# A nanobody against a helical face of a DUF465 protein

The target was a bacterial DUF465 domain-containing protein, possibly a single domain of it. The site lay on its helices, where leucines and a tyrosine sat among charged and polar side chains.

Target sequence: MDDEEAEREALERQLAELRAAHRALDARIARLEAEGVVDRLELQRLKKQKLALRDRIALLERYRLPDIIA

Starting nanobody (VHH) sequence: EVQLLESGGGLVQPGGSLRLSCAASGFTFSWQIMSWVRQAPGKGPEWVSGIDWFTDSTYYADSVQGRFTISRDNSKNTLYLQMNSLRAEDTAVYYCARVWAIFGGGFYFPEDSGSRGQGTLVTVSS

All structures and binding outcomes described here were computed, not measured. Residues are numbered sequentially along each chain, without an antibody numbering scheme. Every substitution was made in the nanobody, and each variant was compared with its parent, the best design up to that point.

## The CDR3 and CDR2 flanks

The substitution Y108→F removed the hydroxyl from a CDR3 tyrosine that rested against target L25, Q49 and L53. Predicted binding was essentially unchanged, and the parent was kept. Phenylalanine still met target Q49 and L53 but no longer L25, suggesting that neither the hydroxyl nor that contact contributed much.

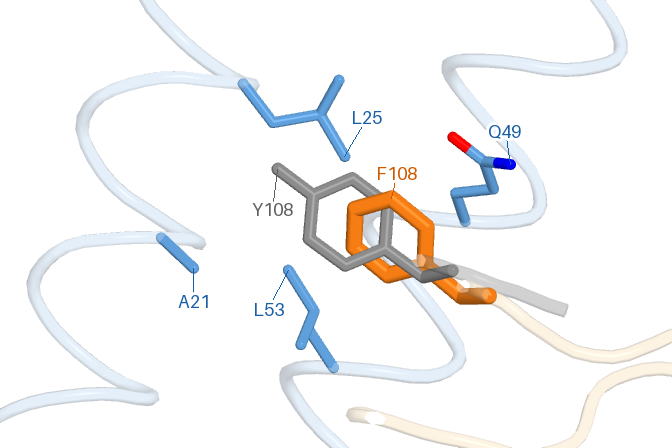
Y108→F beside target A21, L25, Q49 and L53, with the old side chain in gray, the new one in orange and target residues in blue. The close-ups each come from a single predicted structure, whose polar contacts are dashed; the text counts only contacts that most of the models share.

F54→L + Y108→I replaced two aromatic residues: F54 in CDR2, which lay against target Y63, and the same CDR3 tyrosine. The pair was predicted to boost binding greatly and became the parent. L54 touched target L59 as well as Y63, while I108 retained target Q49 and L53 and gave up L25. Branched aliphatic groups may have fitted these helical surfaces better than rings, although the gain could not be assigned to either substitution alone.

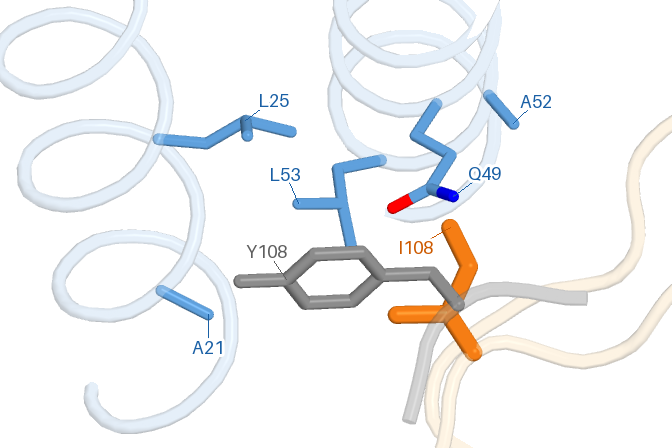
Y108→I with target A21, L25, Q49, A52 and L53.

## Around target R56 and Y63

In CDR1, I33→Y enlarged a residue that leaned on target R56. This was predicted to diminish binding. The tyrosine still touched that arginine, but nanobody A101 lost contact with target L53, so the extra bulk may have shifted the seating of CDR3.

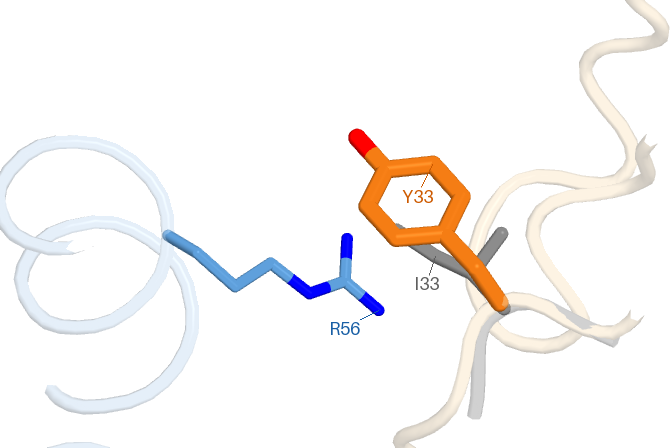
I33→Y next to target R56.

W31→Y + L54→F altered CDR1 and CDR2 together. W31 had touched target A10, L11 and Y63 and hydrogen-bonded to the E7 backbone, with its own backbone bonded to target R56; L54 had met target L59 and Y63. Predicted binding diminished. Y31 lay against target A10, L11, Q14 and L60 and kept the bond to R56 but not to E7, while F54 added target L60. The missing hydrogen bond, the restored ring or both could have been responsible.

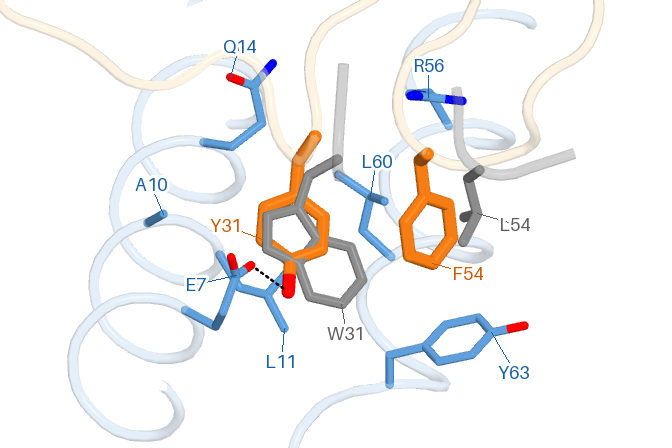
W31→Y + L54→F among target E7, A10, L11, Q14, R56, L60 and Y63.

I33→R + I102→V changed the isoleucine beside target R56 and a CDR3 isoleucine that only grazed target A52. The combination was predicted to diminish binding severely, and the complex could not be modelled reliably. Repulsion between the new arginine and target R56 was a plausible cause, though that substitution was not tested alone.

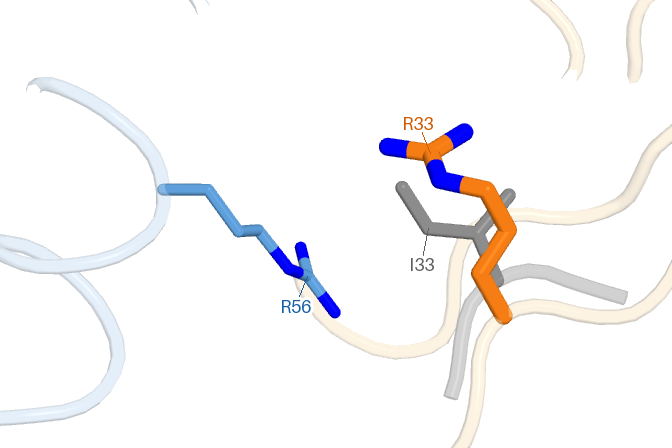
I33→R near target R56, with the variant laid onto the parent's pose.

L54→Y put a phenol ring where leucine had contacted target L59 and Y63. Predicted binding fell steeply. The tyrosine kept both neighbors and even hydrogen-bonded to target Y63, so the contacts did not explain the loss. A rigid ring with a hydroxyl to desolvate may have suited this hydrophobic patch poorly.

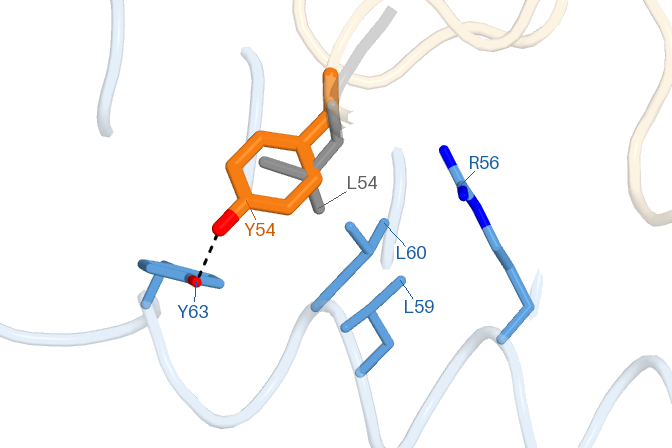
L54→Y with target R56, L59, L60 and Y63.

## CDR3 and its neighbors, from target Q49 to Q14

F103→Y added a hydroxyl to a CDR3 ring that rested on target Q49. The substitution was predicted to boost binding and was carried forward. Y103 kept that contact, hydrogen-bonded to target Q49 and reached target R45. On this polar stretch of helix, the hydroxyl probably found a useful partner without sacrificing the ring's packing.

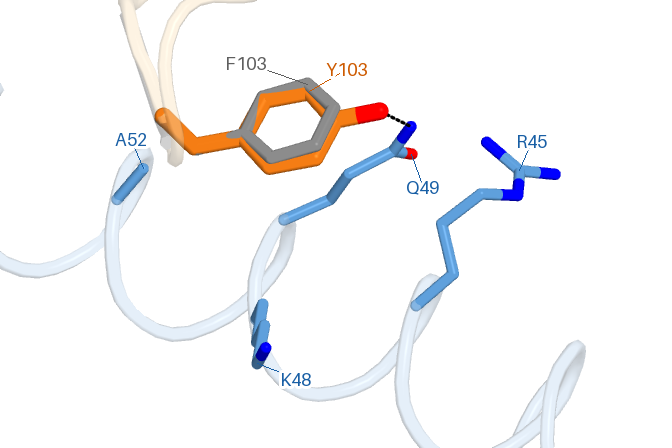
F103→Y beside target R45, K48, Q49 and A52.

I108→A trimmed the side chain lying against target Q49 and L53 to a methyl group. Relative to the new parent, it was predicted to diminish binding. A108 reached only target L53, which nanobody A101 no longer touched. Nanobody Y103 gained target A52 but lost R45 and its hydrogen bond to Q49, which now bonded to the backbone of nanobody F107. Isoleucine's bulk thus seemed to support the arrangement of the surrounding loop.

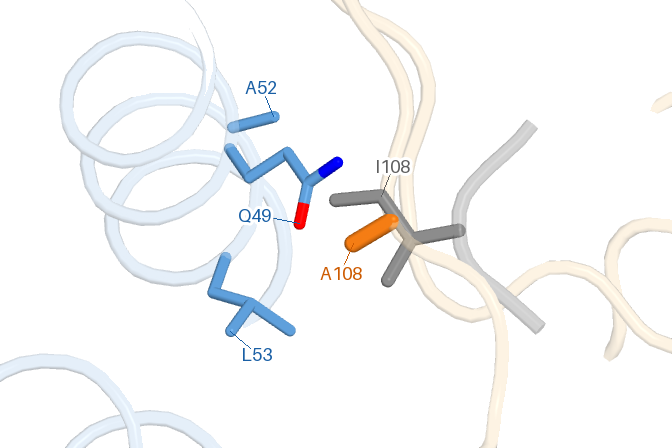
I108→A with target Q49, A52 and L53.

R98→Y + I102→L replaced the CDR3 arginine that formed a salt bridge with target E17, along with the isoleucine that skimmed target A52. A large loss of binding was predicted. Y98 hydrogen-bonded to target E17, and L102 remained at the margin of the interface. A neutral hydrogen bond was probably a poor replacement for the charge pair, although L102 may have contributed.

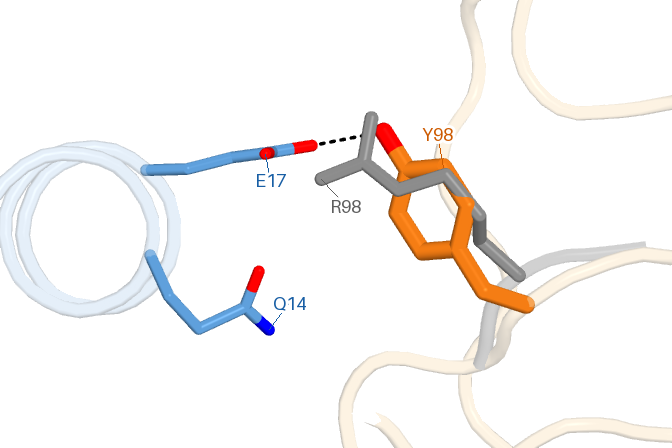
R98→Y near target Q14 and E17.

In Q32→N + A101→F, the CDR1 glutamine had hydrogen-bonded to target Q14, and the CDR3 alanine had nestled against target A52 and L53. Together the substitutions were predicted to diminish binding sharply. N32 preserved the hydrogen bond, while F101 exchanged target L53 for Q49. Nanobody W31 gained target L60, but nanobody Y103 lost target R45 and its bond to Q49. Crowding by the phenyl ring was a reasonable inference, though the shorter N32 could not be cleared.

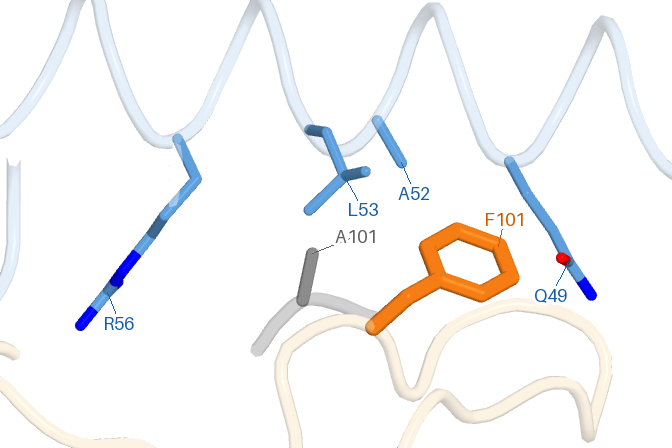
A101→F among target Q49, A52, L53 and R56.

L54→I + I102→V made conservative changes at the leucine touching target L59 and Y63 and the isoleucine brushing target A52. Predicted binding stayed about level, and the parent was retained. I54 added target L60, V102 remained peripheral, and nanobody W100 lost target E17. Unless opposing effects cancelled, both positions tolerated a similar aliphatic residue, which also pointed to R33 as the difficulty in I33→R + I102→V.

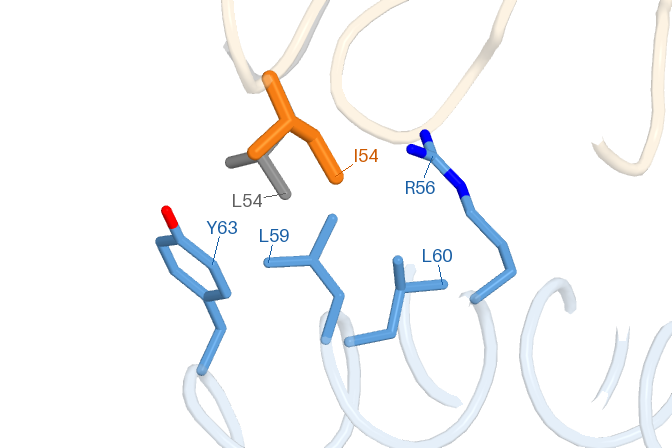
L54→I with target R56, L59, L60 and Y63.

Q32→Y + Y103→I replaced the glutamine bonded to target Q14 and the tyrosine that lay along target R45 and Q49, bonding to the latter. This variant was predicted to diminish binding greatly. Y32 touched target Q14 and I103 touched target Q49, but both hydrogen bonds and the contact with target R45 were gone. Packing alone apparently served these glutamines less well, though the two effects were not separated.

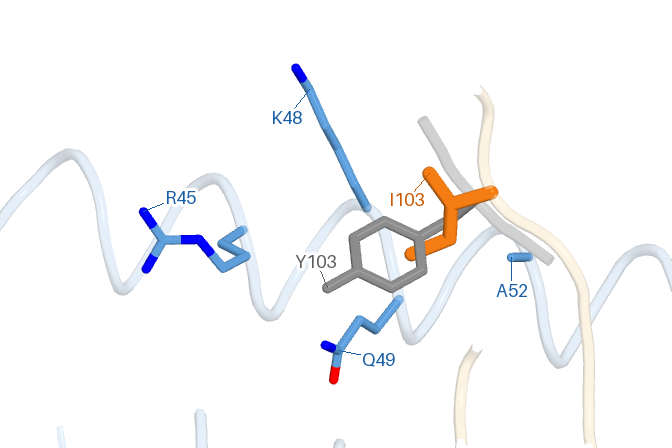
Y103→I beside target R45, K48, Q49 and A52.

## The CDR1 and CDR2 surface

D52→W exchanged the CDR2 aspartate, salt-bridged to target R56, for a large neutral residue. Predicted binding dropped drastically, and no dependable placement of the nanobody emerged. The substitution presumably both deprived the arginine of its countercharge and crowded its surroundings.

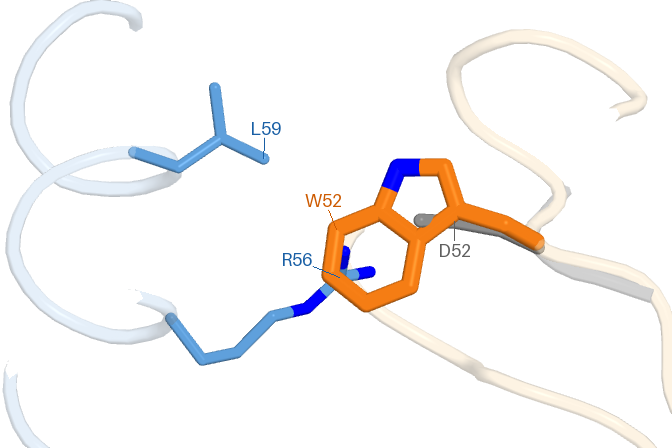
D52→W near target R56 and L59, with the variant superimposed on the parent's pose.

W31→M + L54→M introduced flexible side chains into both loops. W31 had spanned target A10, L11, Q14 and Y63, with hydrogen bonds to E7 and R56, while L54 had touched target L59 and Y63. The pair was predicted to diminish binding heavily. M31 touched target E7 and L11 and bonded through its backbone to Q14, and M54 added target L60.

Nearby, nanobody T28 gained target A10, and nanobody W53 gained target L60 and Y63. However, nanobody S30 and Q32 lost their hydrogen bonds to target E7 and Q14, and nanobody A101 left target L53. The rearrangement suggested that the indole had helped position CDR1, although M54 may have shared in the loss.

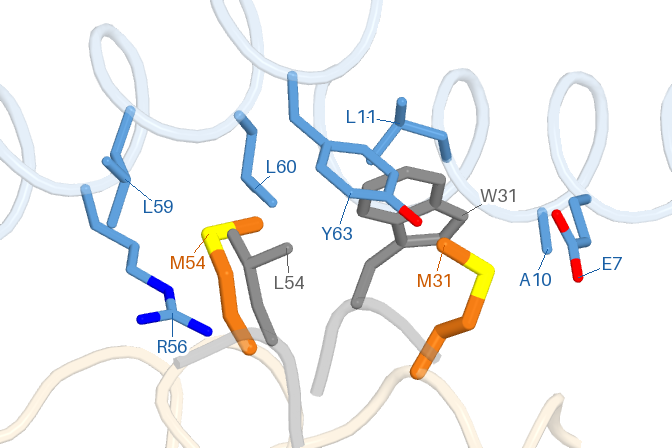
W31→M + L54→M among target E7, A10, L11, R56, L59, L60 and Y63.

L54→H placed an imidazole where leucine had met target L59 and Y63. It was predicted to diminish binding. H54 kept only target Y63. Elsewhere in the nanobody, W31 gained target L60, A101 lost target L53, and Y103 traded target R45 for A52. As with tyrosine, a polar ring seemed a poorer match for this patch than a branched hydrocarbon.

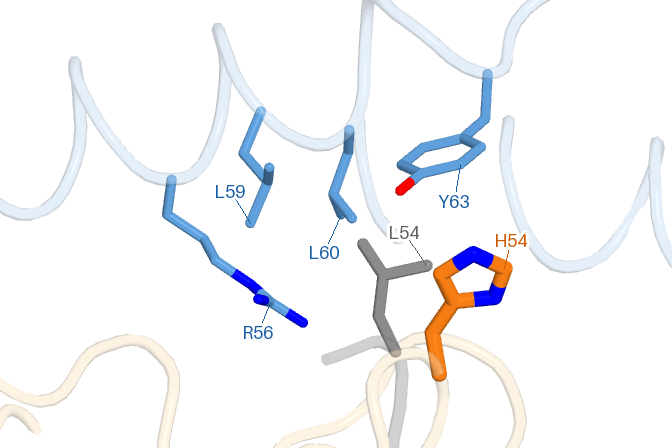
L54→H with target R56, L59, L60 and Y63.

## Along the target's N-terminal helix

R98→G removed the side chain that paired with target E17. Predicted binding diminished. Glycine made no lasting contact with the target, and nanobody W100 also lost touch with that glutamate. This single substitution supported a role for the salt bridge, although glycine may also have loosened the base of CDR3.

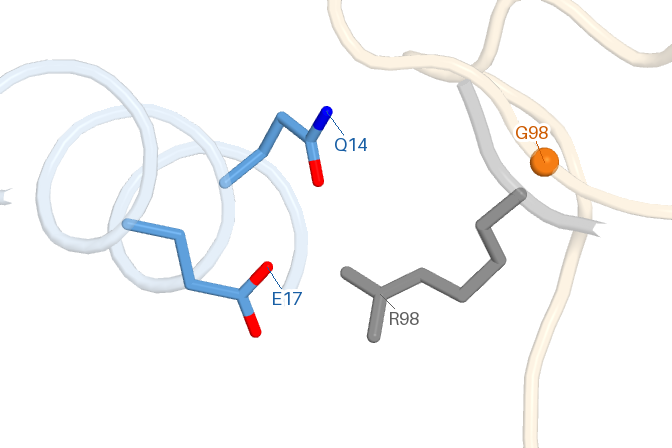
R98→G near target Q14 and E17.

W100→L reduced a CDR3 residue that covered target E17, L18 and A21. The change was predicted to boost binding, and the variant became the parent. L100 retained target E17 and L18 but not A21, so no added contact accounted for the gain. Leucine may simply have fitted against the helix with less strain than the broad indole.

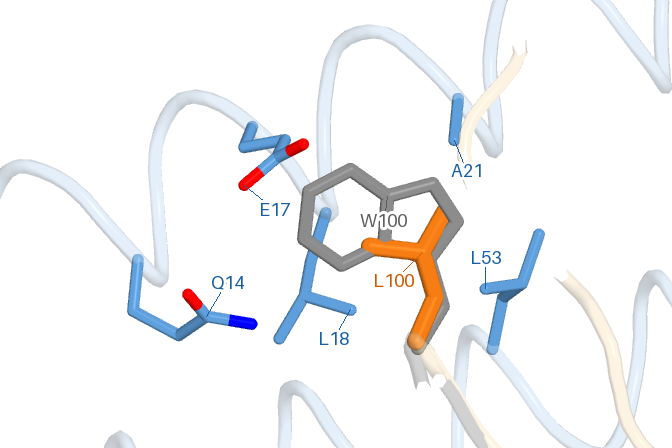
W100→L among target Q14, E17, L18, A21 and L53.

W31→S + P110→R replaced the tryptophan that bonded to target E7 and R56 and lay across A10, L11, Q14 and Y63, together with a CDR3 proline that scarcely reached target E17. The substitutions were predicted to diminish binding profoundly, leaving no trustworthy model of the complex. Serine could hardly have filled the indole's space, but removing the proline might also have disturbed CDR3.

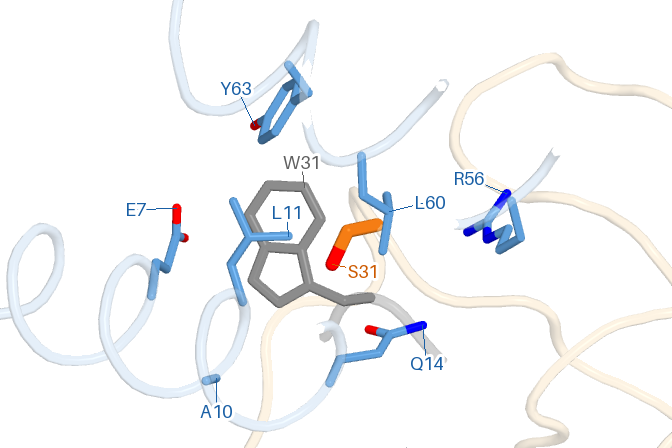
W31→S with target E7, A10, L11, Q14, R56, L60 and Y63.

## The interface as a whole

The best design carried F54→L + W100→L + F103→Y + Y108→I. It was predicted to bind far better than the start, and its interface was modelled with confidence.

Final nanobody sequence: EVQLLESGGGLVQPGGSLRLSCAASGFTFSWQIMSWVRQAPGKGPEWVSGIDWLTDSTYYADSVQGRFTISRDNSKNTLYLQMNSLRAEDTAVYYCARVLAIYGGGFIFPEDSGSRGQGTLVTVSS

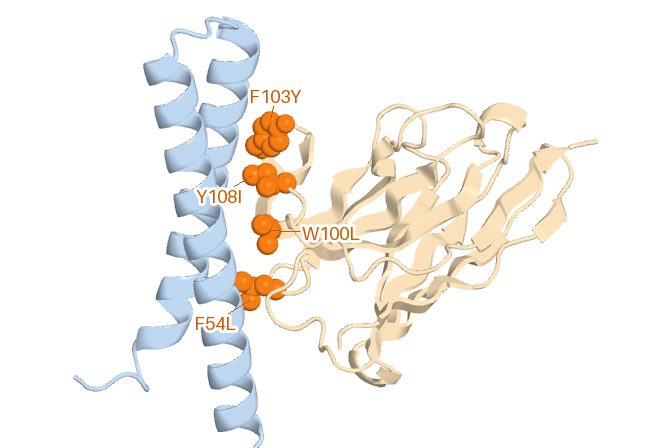
The final complex, with the target in pale blue, the nanobody in pale orange and side chains that differ from the start as orange spheres.

The predictions favored medium-sized, branched hydrophobic side chains against the target's leucines: leucine, or probably isoleucine, at nanobody position 54 for target L59 and Y63, leucine at 100 for target L18, and isoleucine at 108 for target L53. They also favored complementary partners for the polar surface. Nanobody D52 and R98 formed salt bridges with target R56 and E17, and nanobody S30 and Q32 hydrogen-bonded to target E7 and Q14.

Aromatic residues were favored at nanobody position 31, where tryptophan bridged the helices and bonded to target E7, and at 103, where tyrosine lay along target R45, K48 and Q49 and bonded to R45 and Q49. The evidence for nanobody W31, Q32 and the small A101 came only from paired substitutions, and S30 was never varied.

The predictions argued against polar rings at nanobody position 54, bulkier or positively charged residues at 33, a large ring at 101, a smaller residue at 31, alanine at 108, and the loss of either salt bridge.